Designing a minibinder against a bacterial ferritin-like protein

The binder covers a largely helical surface of a bacterial ferritin-like domain-containing protein. The patch is rich in aspartate and glutamate, with a few lysines and nonpolar side chains among them. The binder, a 67-residue miniprotein, meets it with its second and third helices and adjoining loops.

Target sequence: MSDKLKNLQDLLEHQIKDLYSAESQIIAALPKMVNKATNQKLKDAFNTHLKETEEQKSRLEEICSKLGIKPGGEKCKAMEGIIKEAASFMDEKAEEAVMDAGLIAEAQRVEHYEITGYGTAHRYADQLGHKEVADLLAKTLEEEKDTDEILNDLAIETINVQAEKA

Starting binder: LMAYLRAVARAGRSEEVADELRRVARRRLARETTSAPLAFLRIAYRARRHPEGYSPDRILALVEEVQ

This is the structural model for those sequences.
Amino acid sequence: MSDKLKNLQDLLEHQIKDLYSAESQIIAALPKMVNKATNQKLKDAFNTHLKETEEQKSRLEEICSKLGIKPGGEKCKAMEGIIKEAASFMDEKAEEAVMDAGLIAEAQRVEHYEITGYGTAHRYADQLGHKEVADLLAKTLEEEKDTDEILNDLAIETINVQAEKA
Amino acid sequence: LMAYLRAVARAGRSEEVADELRRVARRRLARETTSAPLAFLRIAYRARRHPEGYSPDRILALVEEVQ
């Protein structure tokens, strides 16, 4: 009863802590996905995104400093579930191209969770007049959108084609 | 690529340059062994969402930097 969300500011802070947990979990998961992928462009896309995600986590720390809050203390259950699903998929026996196609499917679920989360947090920060926080959130949102589109093109143009033939 | 994109830039707007970059990069995904098309796609998608911040000359410079 002592942890009531009273206003939009409280809701923004709640979203930031959820995203921080999500980024921490993604950083732990991406190396495993790189190792499991076979297609070199997919490996490179995952590695590039790992570097971005490390920066995005640091960007959330900067946001927390500007808001006067601690970044940790909450666990993102949605991201835990998505990542557990990806881990289960990686344990399946599959042709290499089929595994790669499935890895994109799991990665895009991660990206869309983050697109929603950063989009929502950005709108809250903007509404509240936290311009610097909103700008930092928008930067990450753009990076997540780029990754999603790139993974989608990899699937359409090459990886799903290869998996169909496998 | 650069000669083609320069021709598009002379006749078109940022959106048209970004669209042509995306189209070329997408075709190259299956054909090339390098990951350069991923960088081209990143430039193209960002420029398409924010054409006012990505002049044709800026798009060309970013593509040249990748190569």

All structures and outcomes here are computed, and none is measured. Each mutant is made from the working design, the best so far, and compared with it. Replacements are always in the binder and come in pairs, so their separate effects are matters of inference.

Mutant 1. Once A30R and S35H are made, the binder is predicted to grip the target more loosely. On helix 2, A30 only grazes the target's E157 and T158, whereas arginine hydrogen-bonds to the E157 backbone. On helix 3, histidine loses the hydrogen bond from S35 to the target's D44 and finds no lasting partner. The new bond apparently fails to compensate, and the starting binder remains the working design.

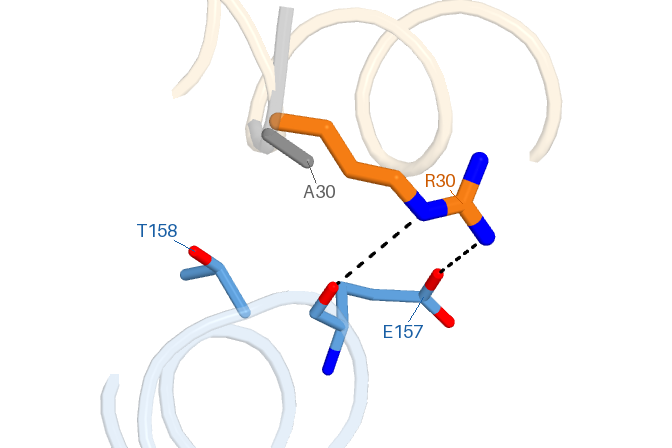
A30R beside the target's E157 and T158, with the old side chain gray, the new one orange and target residues blue. Only one of the repeated predictions is pictured each time, with dashes for its possible hydrogen bonds; the text counts only contacts that most of the models share.

Mutant 2. If R46K and R49F are applied to helix 3, predicted binding goes down. Lysine preserves the salt bridge to the target's D146. Phenylalanine rests against the target's K145 and D146, but gives up R49's salt bridges to E142 and D146. Removing a positive charge from this acidic patch is the likelier cost, and the pair is dropped.

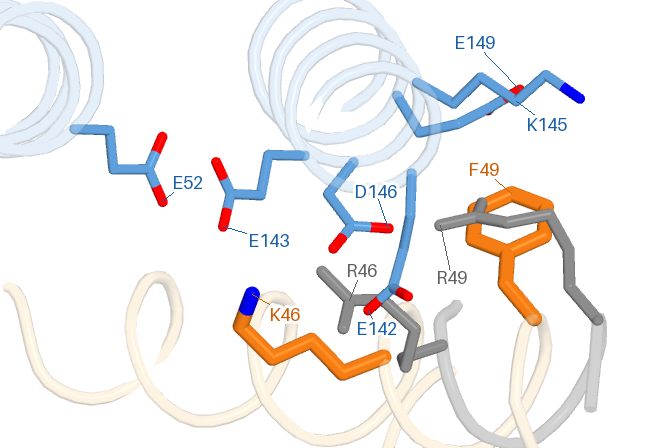
R49F and R46K near the target's E52, E142, K145 and D146.

Mutant 3. The L29V and H50L change seems to hurt badly in the model, which finds no reliable bound arrangement. L29, on helix 2, lies against the target's D153, L154 and E157, while its backbone hydrogen-bonds to the target's K41. Valine may be too short to fill that space. Leucine at loop position 50 also cannot reproduce histidine's hydrogen bond to the target's E142. Neither is kept.

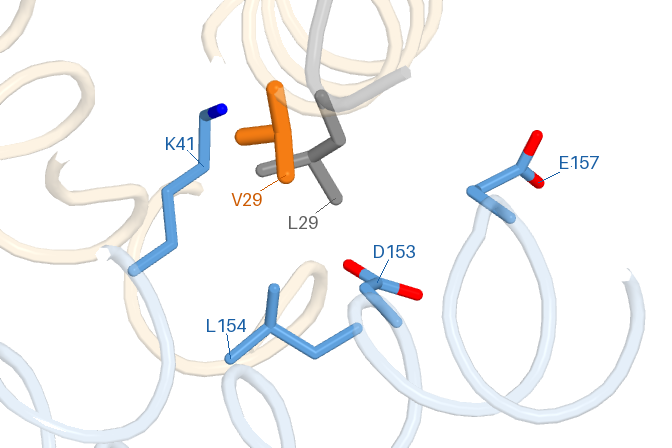
L29V overlaid on the working design's pose, with the target's K41, D153, L154 and E157.

Mutant 4. L41Y with R49Y weakens predicted binding severely, leaving the binder's placement uncertain. The binder's L41, on helix 3, sits against the target's D153, where a tyrosine ring may be too bulky. Tyrosine at 49 removes the charge that pairs with the target's E142 and D146. The working design stands.

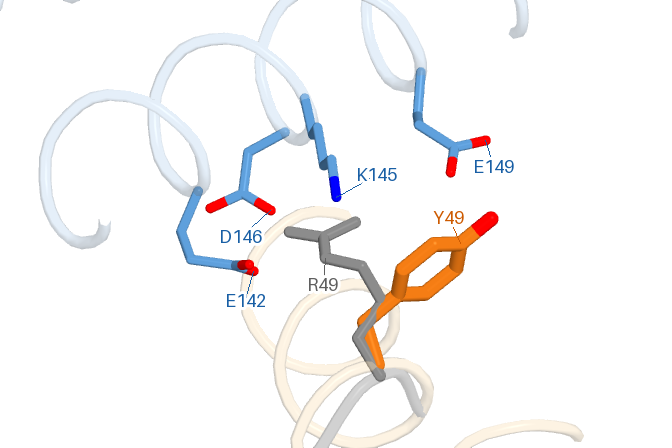
R49Y overlaid on the working design's pose, with the target's E142, K145, D146 and E149.

Mutant 5. If R42Y and H50N are made, the binder is expected to bind better. On helix 3, R42 forms a salt bridge with the target's E52 and touches D146 and I150. Tyrosine instead lies on T48 and I150, and the binder's Y45 now reaches I150 too. Asparagine lets go of the target's E142. Better cover of the nonpolar I150 plausibly outweighs the lost polar contacts. This mutant becomes the working design.

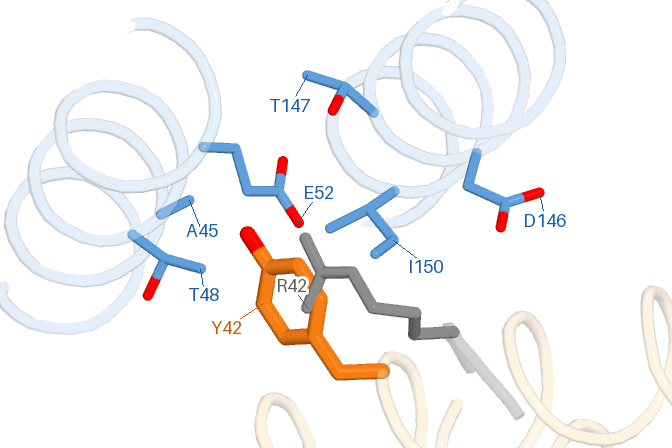
R42Y among the target's T48, E52, D146 and I150.

Mutant 6. Once Y42K and Y45R are made, the modelled grip is far looser, and no dependable complex emerges. Both tyrosines cover the target's I150, and Y45 also contacts D146 and E149 and hydrogen-bonds to D153. Positive charges might seem suited to those acids, but they probably make poor cover for an isoleucine. Both tyrosines stay.

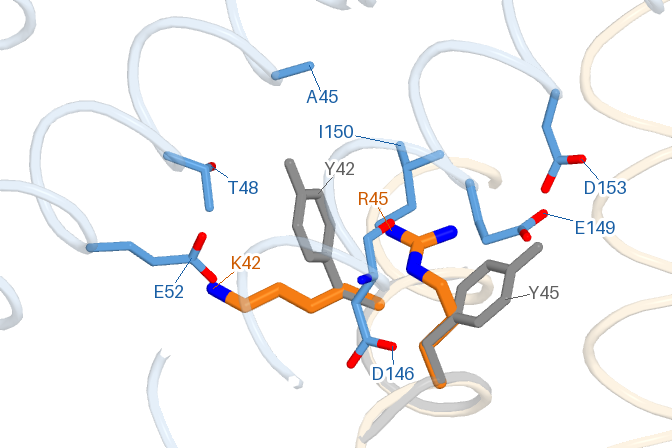
Y45R and Y42K overlaid on the working design's pose, with the target's T48, D146, E149, I150 and D153.

Mutant 7. If R46H and R49E are applied, predicted binding falls sharply, with no convincing docking. In the working design, R46 now pairs with the target's E52, and R49 with E142 and D146. Histidine is shorter and mostly neutral, while glutamate should be repelled by these acids. The arginines are retained.

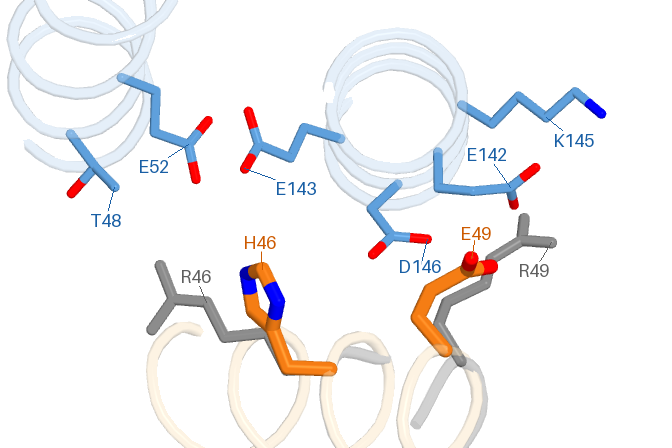
R49E and R46H overlaid on the working design's pose, with the target's E52, E142, K145 and D146.

Mutant 8. The E32D and Y45F change seems to help in the model. Aspartate keeps the loop's backbone hydrogen bond to the target's K41. Phenylalanine loses the hydrogen bond to the target's D153 but still covers D146, E149 and I150. Elsewhere, the binder's R22 gains a salt bridge to E149, its P37 meets K41 and its L41 reaches I150, although R49 no longer bridges to E142. A small reseating may explain the gain. This is the new working design.

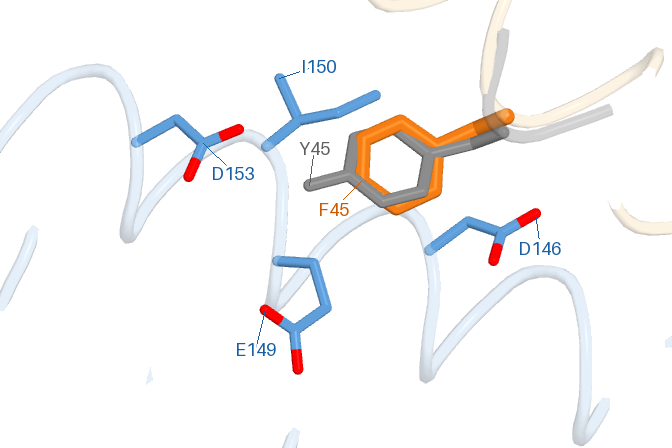
Y45F beside the target's D146, E149, I150 and D153.

Mutant 9. Y42R with F45Y, restoring both starting residues, weakens predicted binding. Arginine touches the target's I150 but not T48. Tyrosine regains the bond to D153 but leaves D146 and I150, and the binder's R22 loses its bridge to E149. Packing around I150 appears to be worth more than that hydrogen bond, and the reversal is not adopted.

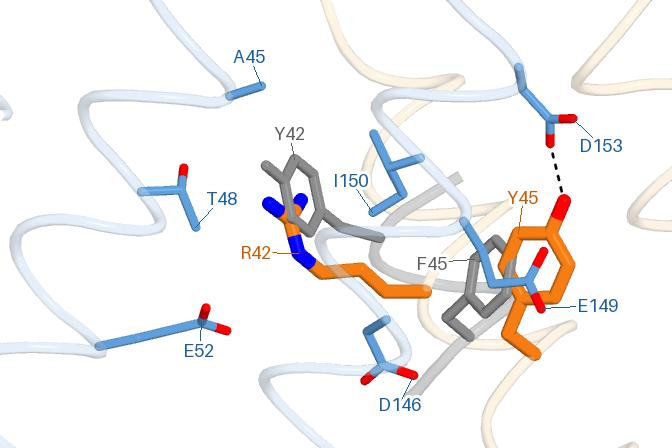
F45Y and Y42R among the target's T48, D146, E149, I150 and D153.

Mutant 10. If A30S and L38F are made, the binder is expected to bind much worse, and its position is unresolved. A30 touches the target's T158, and serine is only a little larger. L38, on helix 3, fits against the target's K41, D44 and A45, where a rigid ring could crowd the interface. The pair is set aside.

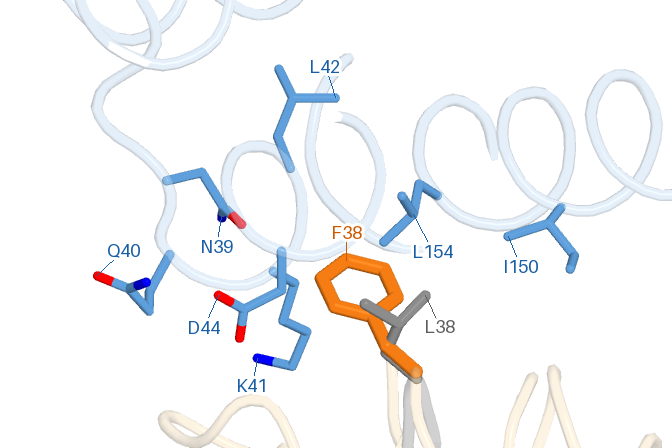
L38F overlaid on the working design's pose, with the target's K41, D44, I150 and L154.

Mutant 11. Once T33K and R49H are made, the predicted hold is far weaker, without a trustworthy bound structure. The loop residue T33 merely brushes the target's K41, so lysine may bring like charges together. Histidine at 49 probably cannot sustain arginine's salt bridge to the target's D146. Neither carries forward.

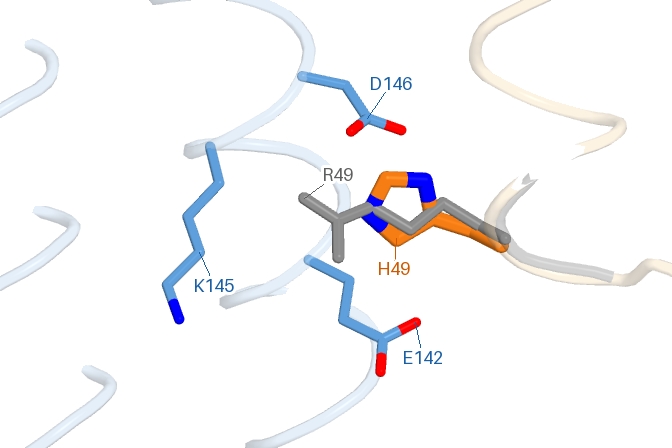
R49H overlaid on the working design's pose, with the target's E142, K145 and D146.

Mutant 12. If L29Q and L41I are applied, computed binding drops steeply, and the binder finds no clear seat. Glutamine puts a polar amide where L29 meets the target's L154. Isoleucine keeps position 41 nonpolar, but its branch near the backbone may alter the fit on the target's I150. Both leucines remain.

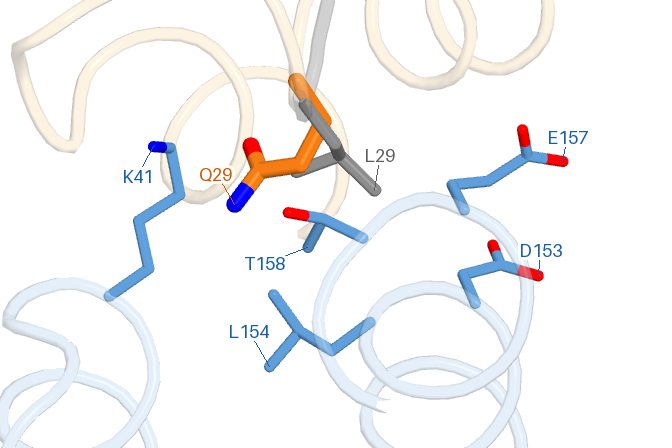
L29Q overlaid on the working design's pose, with the target's K41, D153, L154 and E157.

Mutant 13. The L29I and P37F change seems to hurt greatly, with no credible complex predicted. Both original residues touch the target's K41. Isoleucine matches leucine in size, so shape may matter at 29, but exchanging the compact proline on helix 3 for a large ring could equally be responsible. The working design is unchanged.

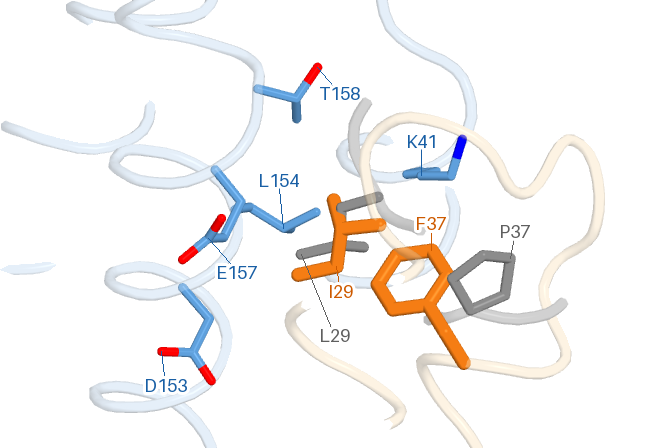
L29I and P37F near the target's K41, D153, L154 and E157.

Mutant 14. R22K with T34I weakens predicted binding drastically, and the docking becomes uncertain. R22, on helix 2, bridges the target's E149 and D153, which lysine's single charged group may span less well. The loop residue T34 bonds to the target's K41 through its backbone, which isoleucine also has. The contacts do not explain so large a loss. Both are discarded.

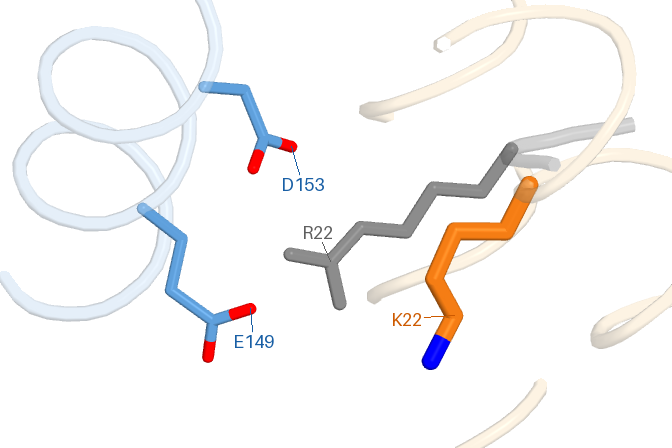
R22K beside the target's E149 and D153.

Mutant 15. If T34L and R46L are made, the binder is expected to bind far worse, with no settled orientation. Leucine at 46 cannot form arginine's salt bridge to the target's E52. At 34, it may disturb the loop that bonds to the target's K41. Neither is taken up.

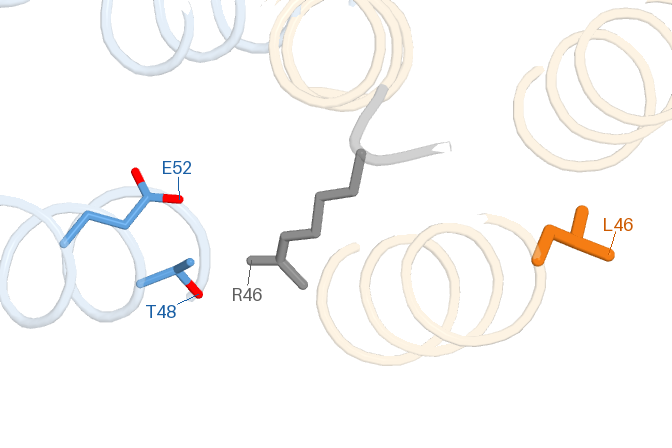
R46L overlaid on the working design's pose, with the target's T48 and E52.

Mutant 16. Once R22H and A30H are made, the modelled grip loosens. H30 adds a hydrogen bond to the target's T158. However, H22 offers only a hydrogen bond to the target's D153 in place of salt bridges to E149 and D153, and the binder's L41 leaves I150. Those losses seem to dominate, so the working design stays.

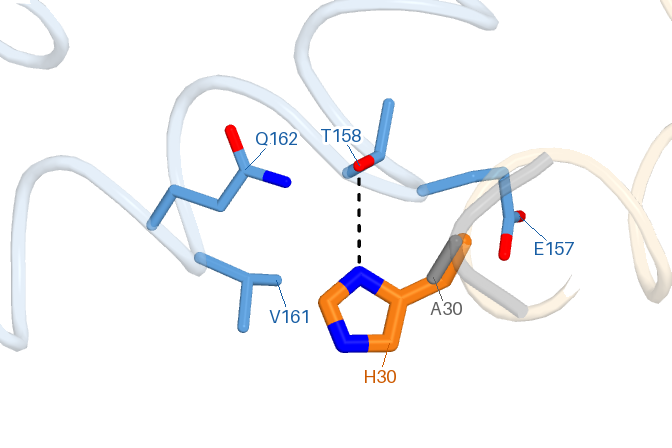
A30H near the target's E157 and T158.

Mutant 17. If L29D and S35A are applied, predicted binding plunges, and no reliable arrangement is found. Aspartate puts a negative charge beside the target's D153 and E157 and removes nonpolar cover from L154. Alanine lacks the hydroxyl with which S35 bonds to the target's D44. The pair is dropped.

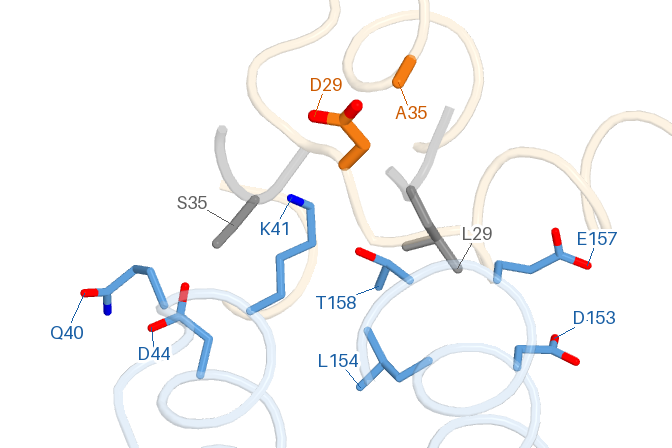
L29D and S35A overlaid on the working design's pose, with the target's K41, D44, D153, L154 and E157.

Mutant 18. The A30S and F45V change seems to help in the model. Serine still touches the target's T158, and valine keeps phenylalanine's contacts with D146, E149 and I150, so a ring is not required. The binder's L41 gains contact with D153, while T34 and S35 lose their hydrogen bonds to the target. The contacts leave the gain largely unexplained, but tolerance of A30S here points to L38F as the problem in mutant 10. This becomes the working design.

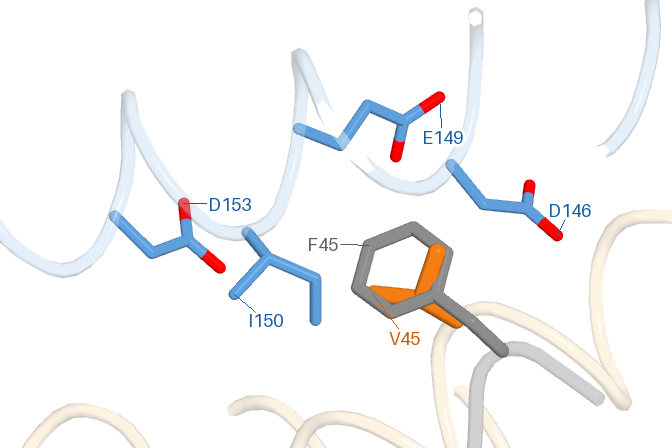
F45V beside the target's D146, E149, I150 and D153.

Mutant 19. L29R with V45S weakens predicted binding heavily, leaving no well-defined complex. Arginine could pair with nearby acids, but it displaces the leucine that covers the target's L154. Serine shrinks the nonpolar surface against the target's I150. Neither is kept.

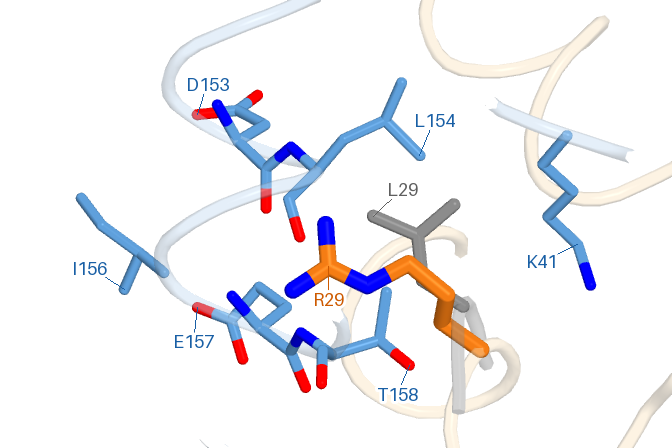
L29R overlaid on the working design's pose, with the target's K41, D153, L154 and E157.

The best design overall is mutant 18, which differs from the start by A30S, E32D, R42Y, Y45V and H50N. Its interface is modelled with confidence, and it is predicted to bind far better than the starting binder.

Final binder: LMAYLRAVARAGRSEEVADELRRVARRRLSRDTTSAPLAFLYIAVRARRNPEGYSPDRILALVEEVQ

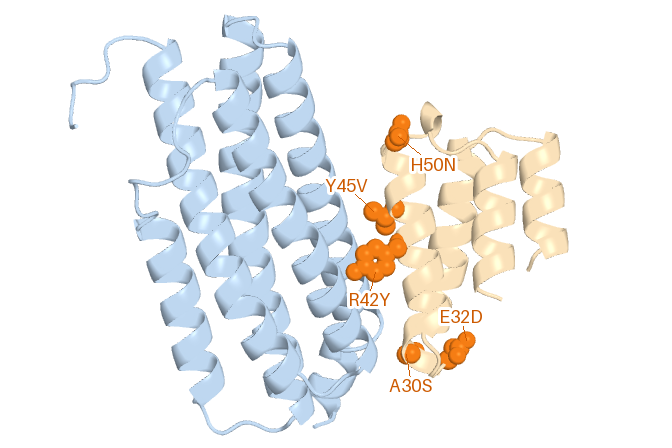
The final complex, with the target pale blue, the binder pale orange and the side chains that differ from the start as orange spheres.

The predictions favor uncharged packing over the target's I150 and L154. The binder's L41, Y42 and V45 cover I150, and valine or phenylalanine serves at 45. L29 covers L154 and joins D32, P37 and L38 around the target's K41. Every mutant that replaces L29 fares far worse, although each carries a second replacement. A small residue at 30 suits the target's T158.

Around this core, the predictions favor arginines facing the target's acids: R22 toward E149 and D153, R26 (never varied) toward D153 and E157, R46 toward E52, and R49 toward D146 and E149. They disfavor removing the charge at 22, 46 or 49, adding rings at 37, 38 or 41, and placing charged or small polar side chains at 29 or 45.